Engineer: The target is immediate-early protein ICP-18 from Frog virus 3.

Target sequence: MRMIQAYLCDSVSGEPYTCKGDLCEIPFNRNFTIDLVNLSVSTEFQVKITMTPHHDLGTFVVEPKNVFSIKRAVKGDAAFKVERAAGWLPDTPQVLTLFVYERLNPVEWHSECMYENLETDGGTVIVPGEATGQRFGTATEVPTMFLFKRMFVVKGV

Starting minibinder: MKLVTVAMKGVDKEGLRKIKRALEKLYDAEVKELTVLKRYPNGNAFLWARLKKGDKVILAQAVAKKLAGDDYLLMINSVEMDENDAENQ

Here is the predicted structure of the unmutated complex.
């Protein structure tokens, strides 16, 4: 089991959705969060999250002994939500990809998170939901080491 | 993942004492730290714990899910490692 773990969770209850492998079935019209759990006592992790095809949702820093519930992309305030695509489009799952890095001995830098607006294709889409009110700070830029990639294939139900 | 049912009304001071005892029994270890990282409106909570068992450290996270009545279900994921390795993480 890795020191940093990721879950898709119901926004209200916090309960993680069970995935079969990478496939996560999330009820339509329910807001969800991407929850990053850092079990370590001293290591900071940096997680870049993209959505299919390559839309950057942001880069997030998770402090040791902490959970970071990401309720929205860095740009915008709308929650993550699964909606049925237009009726003529095939149901194609969306893919959330997490690129997980260890933050190495910090050297004080000034940095800002990079982010892009959400865009979706046909089928099952992840779209802006209700306003979240979540605010993000900026993190000091430091050297990182890539650890692993985690994928969630999100399908509405 | 480990599942433990705890008789408690909420994740308050008394509930945390009961969770501590349940974790110590489950892992046969001493809880050194137990922290509520997040509370949810429905009474659920997200917990982080560090336990010590000799020269081993157990790092755990749990969702404390409120059940009907005065019970909670703890859904626990954990890792066990040597104390030196835990400090490098």
């Amino acid at each position: 089991m890795r020191m940093i773990q990721a879950y898709l969770c119901d926004s209200v209850s916090g309960e993680p959705y069970t995935c079969k492998g990478d496939l996560c079935e999330i009820p339509f019209n329910r807001n969800f969060t991407i929850d990053l759990v850092n079990l370590s006592v001293s290591t900071e992790f940096q997680v870049k999250i993209t959505m299919t095809p390559h839309h950057d949702l942001g880069t997030f820093v998770v402090e040791p002994k902490n959970v970071f519930s990401i309720k929205r992309a860095v740009k915008g305030d709308a929650a993550f939500k699964v909606e049925r695509a237009a009726g003529w489009l095939p149901d194609t799952p969306q893919v959330l990809t997490l690129f997980v890095y260890e933050r190495l001995n910090p050297v004080e830098w000034h940095s800002e998170c990079m982010y892009e607006n959400l865009e979706t294709d046909g089928g099952t889409v992840i779209v802006p939901g209700e306003a979240t009110g979540q605010r993000f700070g900026t993190a000091t830029e430091v050297p990182t080491m890539f650890l692993f990639k985690r994928m969630f294939v999100v399908k509405g139900v | 993942m480990k599942l433990v049912t705890v008789a408690m009304k909420g994740v308050d001071k008394e509930g945390l004492r009961k969770i501590k005892r349940a974790l110590e029994k489950l892992y046969d270890a001493e809880v050194k730290e137990l922290t509520v990282l997040k509370r949810y409106p429905n009474g659920n909570a997200f917990l982080w714990a560090r336990l010590k068992k000799g020269d081993k450290v157990i790092l755990a996270q749990a969702v404390a899910k409120k059940l009907a009545g005065d019970d909670y279900l703890l859904m626990i994921n954990s890792v066990e490692m040597d104390e030196n390795d835990a400090e490098n993480q």

Analyst: All structures and outcomes here come from comparing computed predictions, and none is measured.

Engineer: Is predicted binding enhanced by the binder edits p.Ala60Met, p.Val79Ile and p.Gln89Leu?

Analyst: No, diminished, so the starting design remains the baseline. There, Ala60 grazes target Leu39, Val79 rests against target Met1 and Met3, and Gln89 touches target Met3 while its backbone hydrogen-bonds to the target's Ser40–Thr43 loop. The variant cannot be placed reliably, and no single edit can be blamed.

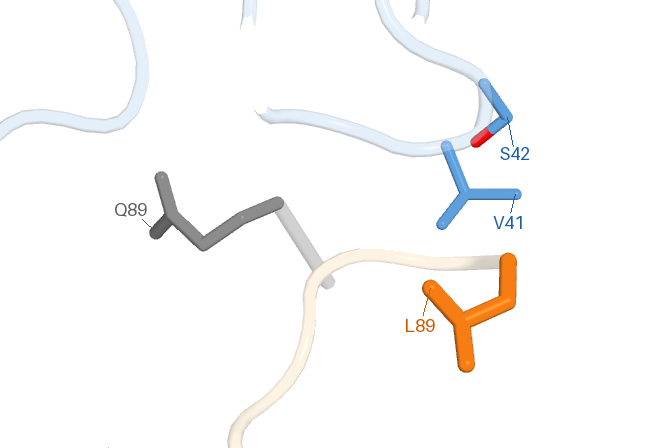
The p.Gln89Leu edit near target Val41 and Ser42, with the old side chain overlaid in gray, the new one orange and the target blue. Only one of the repeated predictions is pictured each time, with dashes for its possible hydrogen bonds; the discussion ignores those that don't recur across predictions.

Engineer: Does p.Val79Ile alone retain less predicted affinity than the baseline?

Analyst: Yes, it retains less, and its docking is uncertain. Isoleucine is only one carbon larger, which suggests little spare room beside target Met1 and Met3.

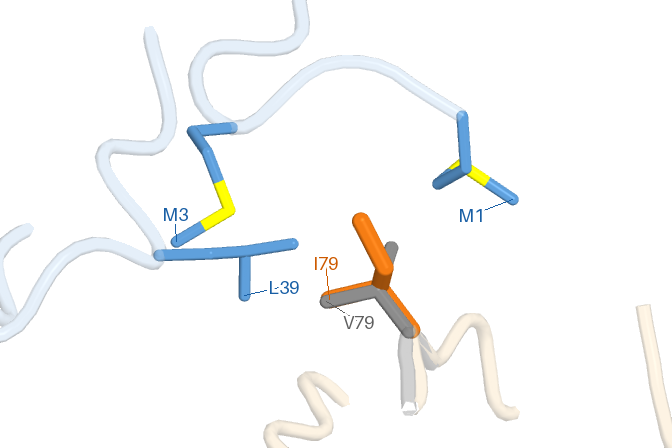
The p.Val79Ile edit with target Met1, Met3 and Leu39.

Engineer: I'm curious whether p.Pro41Val with p.Trp48Phe leaves the target bound more firmly.

Analyst: No, less firmly, as modelled. Loop residue Pro41 only brushes target Val12, but Trp48 in strand 3 lies against target Leu39, Val41 and Lys65 and hydrogen-bonds to that leucine's backbone. Phenylalanine lacks the ring NH for this bond, a plausible cost, though there is no dependable pose to check.

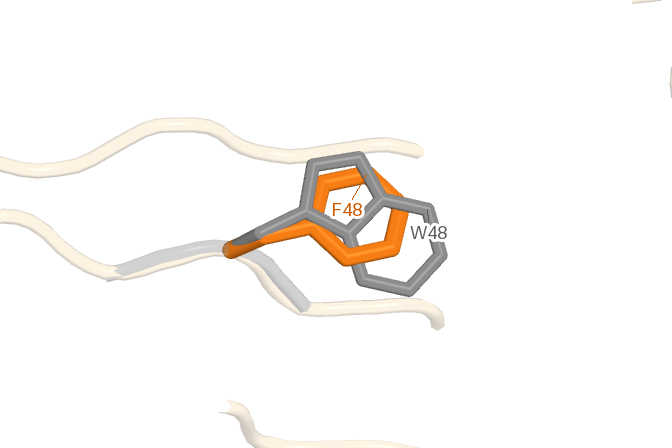
The p.Trp48Phe edit in overlay, with no target residue near enough to draw.

Engineer: Is binding enhanced by p.Gln61His, p.Asn77Asp and p.Gln89Asn?

Analyst: No, it is predicted to be essentially unaltered, and the baseline stays. His61 and Asp77 preserve the hydrogen bonds to target Tyr7, and Asn89 still holds target Ser42 and Thr43 through its backbone. Positions 77 and 89 lose packing against target Met1 and Met3 respectively, while Val79 gains target Leu39.

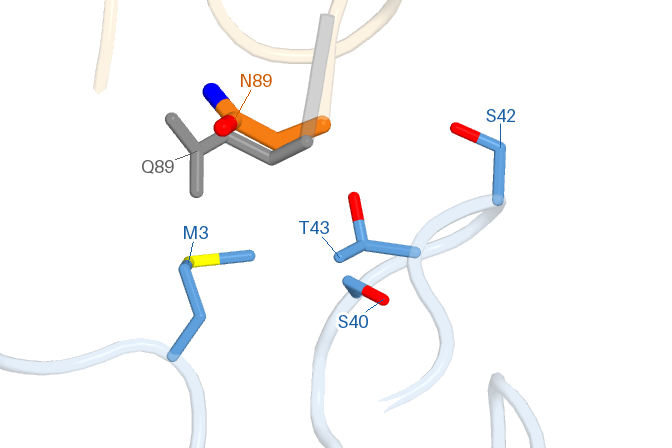
The p.Gln89Asn edit with target Met3, Ser40, Ser42 and Thr43.

Engineer: Does p.Pro41Val with p.Gln89His retain less affinity?

Analyst: Yes, less is predicted, with no trustworthy pose. Proline may shape the loop near target Val12, and histidine may fit differently from glutamine against target Met3, but neither edit is isolated.

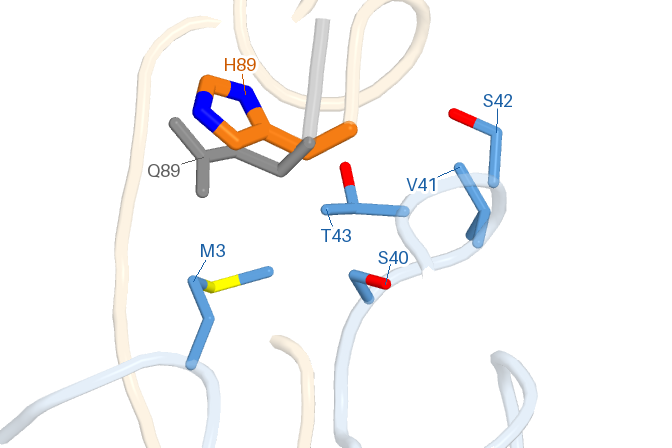
The p.Gln89His edit with target Met3 and Ser40 through Thr43.

Engineer: Do p.Asn44Tyr, p.Phe46Glu, p.Gln61Phe and p.Gln89Leu leave the target bound more firmly?

Analyst: No, less firmly in the prediction, which leaves the new contacts unresolved. The edits remove the amides that hydrogen-bond to target Tyr7 and the target Ser13 backbone, and put a charge where Phe46 covers target Val37 and Val67. Any of these could hurt.

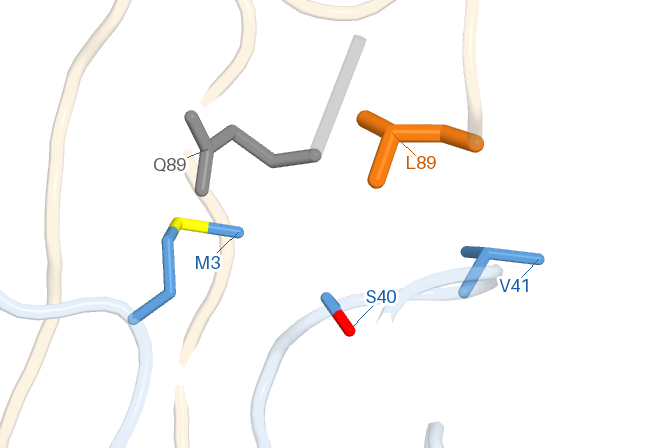
The p.Gln89Leu edit in overlay, with target Met3, Ser40 and Val41.

Engineer: Is predicted binding enhanced by p.Asn44Arg with p.Ser78Val?

Analyst: No, diminished. Ser78 scarcely reaches target Met1, while Asn44 hydrogen-bonds to the target Ser13 backbone. Arginine may be too long to reproduce that bond, but the variant's placement is too uncertain to tell.

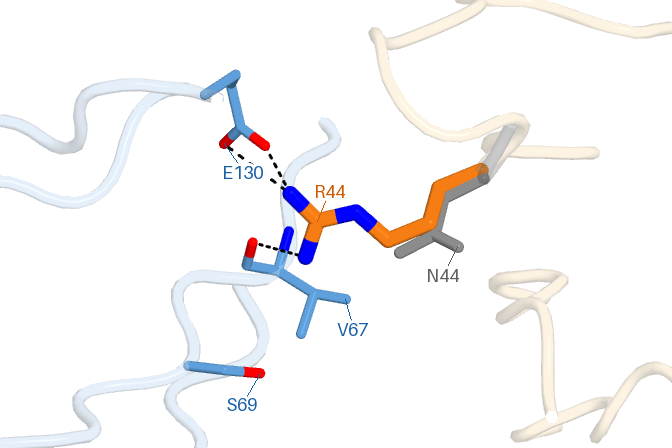
The p.Asn44Arg edit in overlay, with target Val67, Ser69 and Glu130.

Engineer: Does p.Tyr40Arg with p.Pro41Ala retain less computed affinity?

Analyst: Yes, it retains less, and no clear binding mode emerges. The pair removes both the ring lying against target Ser13 and Gly14 and the neighboring proline, so lost packing or a looser loop could be responsible.

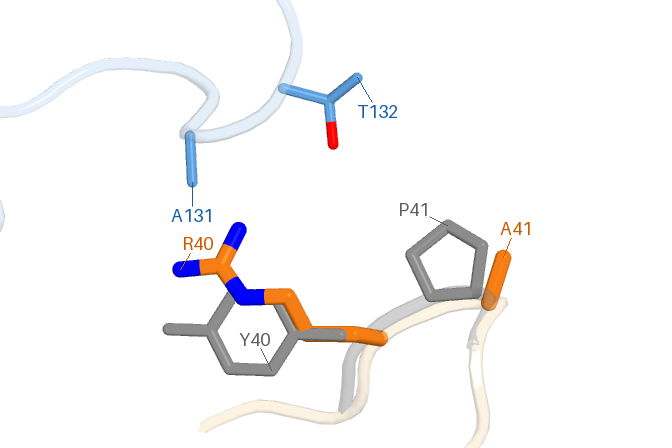
The p.Tyr40Arg and p.Pro41Ala edits in overlay, with target Ala131 and Thr132.

Engineer: I wonder whether p.Thr35Lys, p.Met75Arg and p.Asn77Asp leave the target bound more firmly.

Analyst: Yes, more firmly by prediction, making this the baseline. Thr35 and Met75 have no stable target contact, whereas Lys35 hydrogen-bonds to the target Lys65 backbone and Arg75 grazes target Glu15. Position 77 keeps target Met1 but loses its bond to target Tyr7. Lysine's longer reach may help, though the credit belongs to the set.

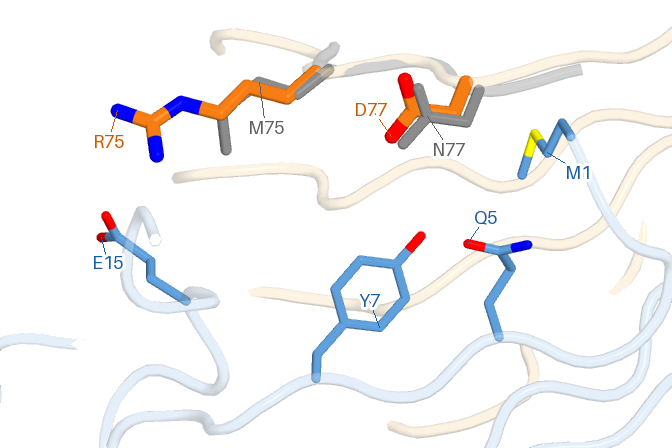
The p.Asn77Asp and p.Met75Arg edits with target Met1, Gln5, Tyr7 and Glu15.

Engineer: Is modelled binding enhanced by p.Glu87Leu?

Analyst: Yes, enhanced, and the edit is kept. This helix 2 position only skims target Ser42 before and after. Binder Leu59 gains packing against target Val41, but the contacts offer no clear explanation.

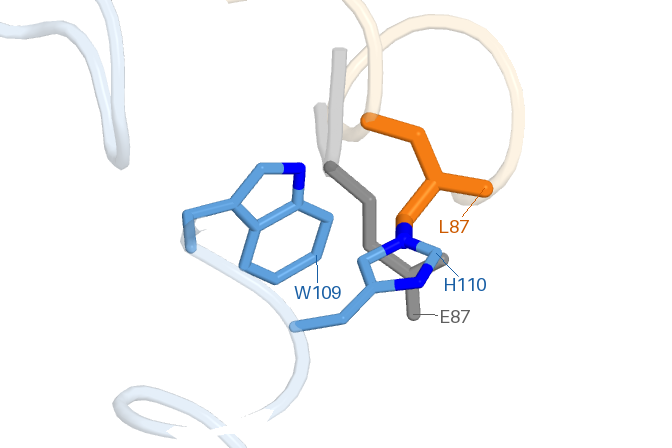
The p.Glu87Leu edit in overlay, with target Trp109 and His110.

Engineer: Does the variant with p.Ala7Lys, p.Lys38Arg, p.Gln61His and p.Met81Val retain less predicted affinity?

Analyst: No, it holds more, and all four edits carry forward. In strand 4, His61 keeps glutamine's hydrogen bond to target Tyr7, adds one to target Gln5, and gains packing against target Tyr7 and Val37. Arg38 still bonds to target Ser69, without lysine's close approach to the like-charged target Lys71. Both changes could help, as could new contacts with target Pro16. Val81 still meets target Met3, and position 7 stays off the interface.

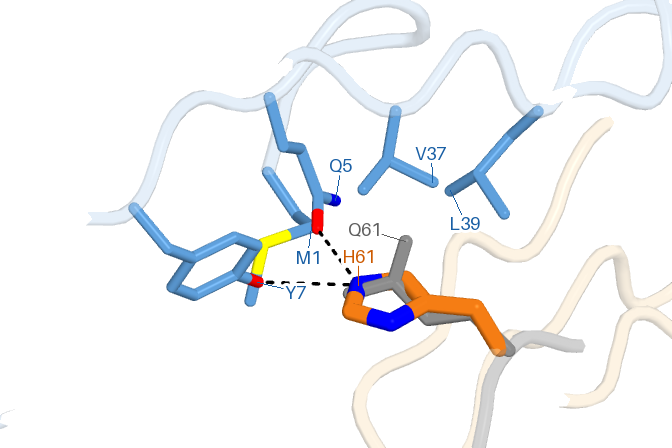
The p.Gln61His edit with target Gln5, Tyr7, Val37 and Leu39.

Engineer: Do p.Leu37Lys, p.His61Asn and p.Val79Ser leave the target bound more firmly?

Analyst: No, far less firmly as computed, without a credible pose. Leu37 lies along target Lys65 through Val67, and Val79 against target Met1, Met3 and Leu39. Polar replacements probably suit those surfaces poorly, and the smaller Asn61 may not span histidine's contacts.

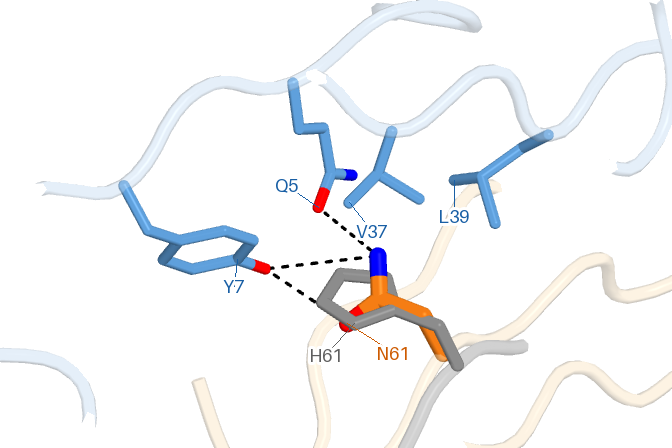
The p.His61Asn edit with target Gln5, Tyr7, Val37 and Leu39.

Engineer: Is predicted binding enhanced by p.His61Tyr with p.Arg75Met?

Analyst: Yes, enhanced, and both join the baseline. Tyr61 stays against target Tyr7 and Val37 but gives up histidine's hydrogen bonds and its contact with target Leu39. The restored Met75 merely brushes target Pro16, losing arginine's bond to that backbone. These losses don't explain the gain.

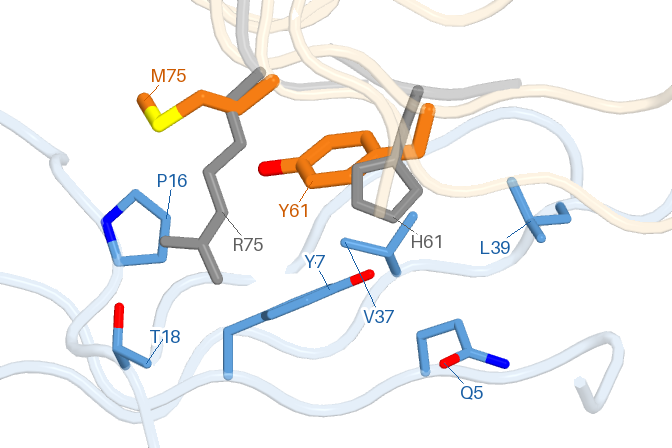
The p.His61Tyr and p.Arg75Met edits with target Gln5, Tyr7, Pro16 and Val37.

Engineer: Does the variant with p.Lys35Thr, p.Trp48Phe, p.Asp77Tyr and p.Val79Ser retain less affinity?

Analyst: Yes, far less is expected, and its position on the target is unresolved. This round replaces the side chains bonding to target Tyr7, as Asp77 does in this baseline, and to the backbones of target Lys65 and Leu39. It also puts serine against the target's hydrophobic methionine patch. The individual costs can't be separated.

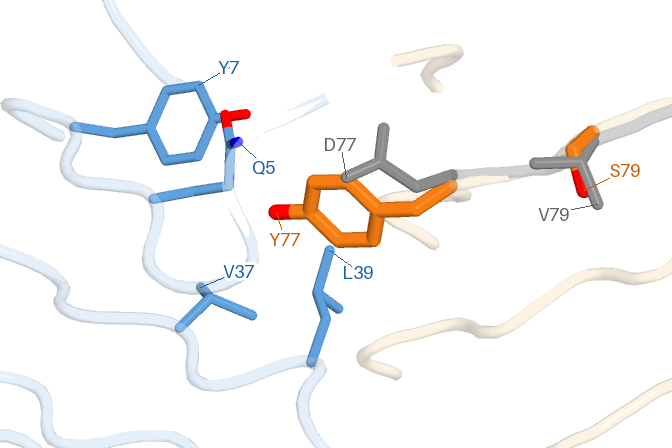
The p.Asp77Tyr and p.Val79Ser edits in overlay, with target Gln5, Tyr7, Val37 and Leu39.

Engineer: I'm curious whether p.Tyr40Gly, p.Phe46Arg and p.Leu59Met leave the target bound more firmly.

Analyst: No, about as firmly in the model, so none is kept. Arg46 trades phenylalanine's packing for a salt bridge to target Asp35 and a hydrogen bond to target Ser69. Gly40 loses contact with the target, and binder Arg38 and Asn44 lose their hydrogen bonds, so gains and losses may cancel. Met59 covers target Met3 and Leu39 as leucine does.

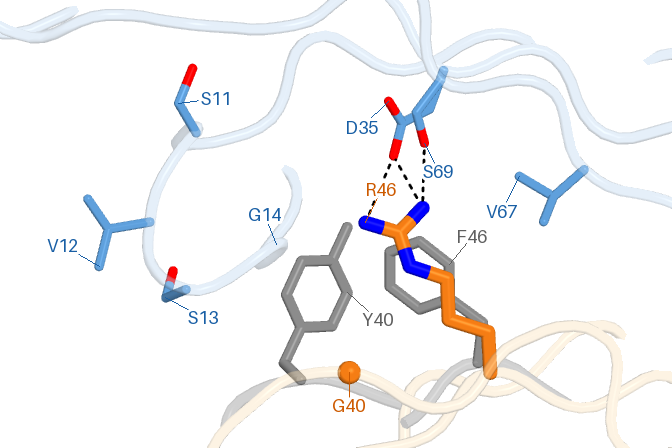
The p.Phe46Arg and p.Tyr40Gly edits with target Ser13, Gly14, Asp35, Val67 and Ser69.

Engineer: Is computed binding enhanced by p.Tyr40Asn?

Analyst: Yes, enhanced, giving a new baseline. Where tyrosine leans on target Ser13 and Gly14, asparagine hydrogen-bonds to the backbone of target Val12 and Ser13. A compact amide seems to suit that loop's available peptide groups. Binder Arg38 also gains a salt bridge to target Asp35, though Phe46 loses target Val67.

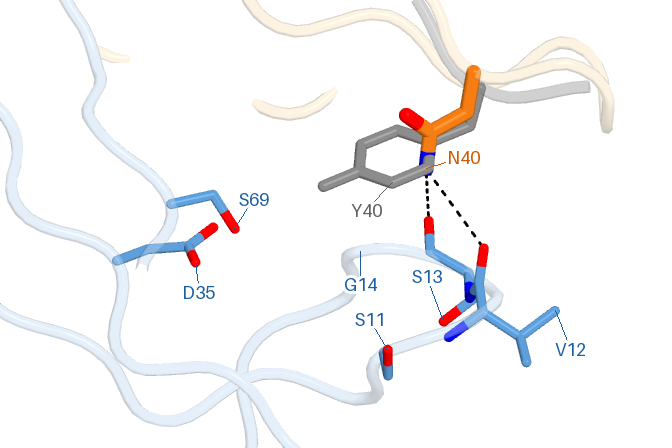
The p.Tyr40Asn edit with target Val12, Ser13, Gly14 and Asp35.

Engineer: Does p.Arg38Gln retain less predicted affinity?

Analyst: Yes, slightly less, so arginine stays. Glutamine only grazes target Val67 and Ser69, losing the salt bridge to target Asp35 and the hydrogen bond to target Ser69. Arginine's charge and reach appear modestly useful.

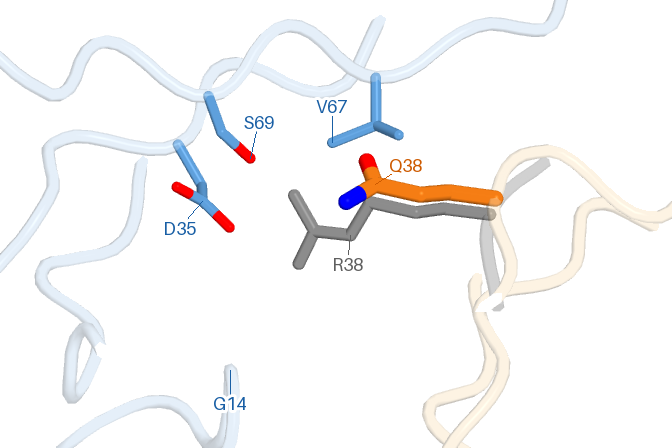
The p.Arg38Gln edit with target Gly14, Asp35, Val67 and Ser69.

Engineer: Do p.Glu33Gln, p.Asn40Leu, p.Phe46Leu and p.Val81Trp leave the target bound more firmly?

Analyst: No, far less firmly by prediction, with no reliable docking. Gln33 cannot keep the salt bridge to target Lys65, nor Leu40 the bonds to the target loop. Leu46 removes the ring beside target Gly14, and Trp81 may crowd target Met3. Which matters most is unknown.

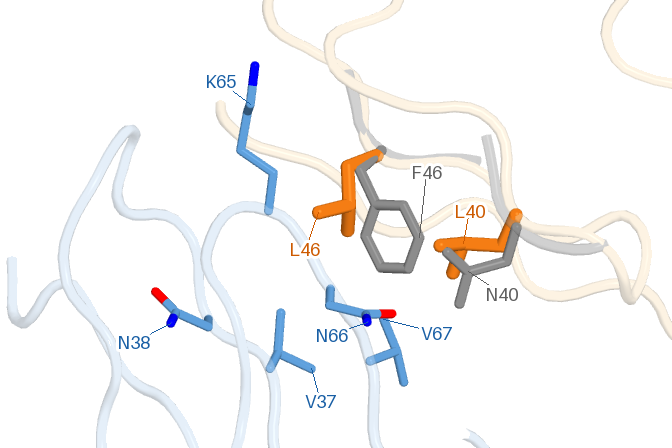
The p.Phe46Leu and p.Asn40Leu edits in overlay, with target Val37, Asn38 and Lys65 through Val67.

Engineer: Is modelled binding enhanced by p.Ala60Phe?

Analyst: No, greatly diminished. Either side chain makes only glancing contact with target Leu39. Elsewhere, Asn40 loses its bond to target Ser13 and Val79 loses target Met3, while contacts appear with target Asp121 and Glu15. The added bulk may shift how the binder's sheet sits.

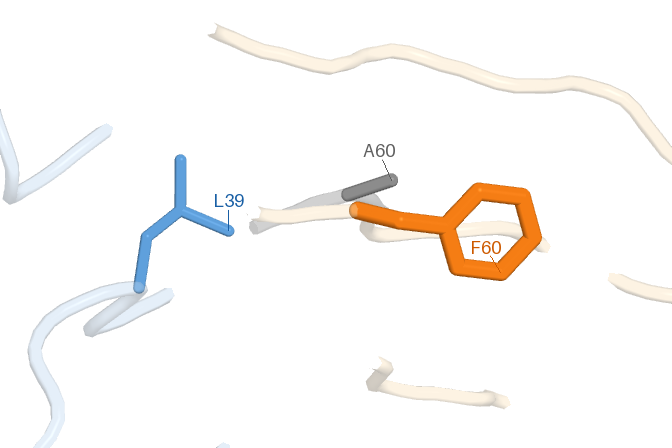
The p.Ala60Phe edit with target Leu39.

Engineer: Which design comes out best overall?

Analyst: The baseline from the p.Tyr40Asn round, predicted to bind far better than the start, with a confidently modelled interface. It carries p.Ala7Lys, p.Thr35Lys, p.Lys38Arg, p.Tyr40Asn, p.Gln61Tyr, p.Asn77Asp, p.Met81Val and p.Glu87Leu.

Its sequence: MKLVTVKMKGVDKEGLRKIKRALEKLYDAEVKELKVLRRNPNGNAFLWARLKKGDKVILAYAVAKKLAGDDYLLMIDSVEVDENDALNQ

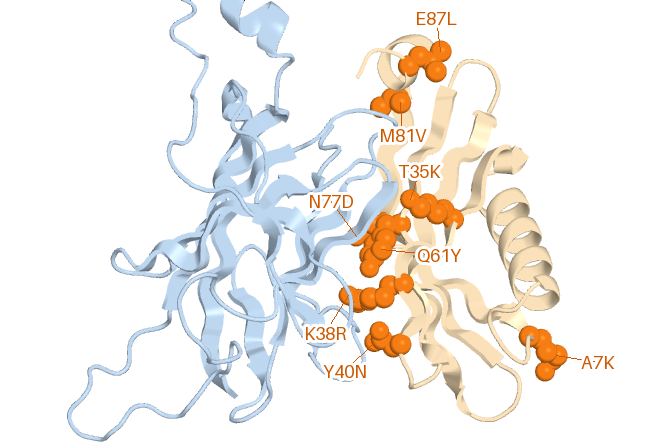
The whole final complex, with the target pale blue, the binder pale orange and side chains that differ from the start as orange spheres.

Engineer: What does this target want from a binder?

Analyst: The predictions favor modestly sized hydrophobic side chains over the target's Met3 and Leu39 patch, supplied by Leu59, Val79 and Val81. Beside them, they favor aromatic Tyr61 against target Tyr7 and Val37, with Asp77 hydrogen-bonding to target Tyr7. Leu37 and Phe46 add packing against target Val67 and Gly14 respectively.

They also favor side chains that hydrogen-bond to the target's backbone: Asn40 and Asn44 at the target's Val12–Ser13 loop, Trp48 at target Leu39, and Lys35 at target Lys65. Opposite charges pair Glu33 with target Lys65 and Arg38 with target Asp35. Leu87 is favored for unclear reasons.

Single edits argue against enlarging Ala60 to phenylalanine or Val79 to isoleucine and, mildly, against glutamine at 38. Replacing Pro41, Asn44 or Trp48, or making 37 or 79 polar, also looks unfavorable, though that evidence comes only from combined edits.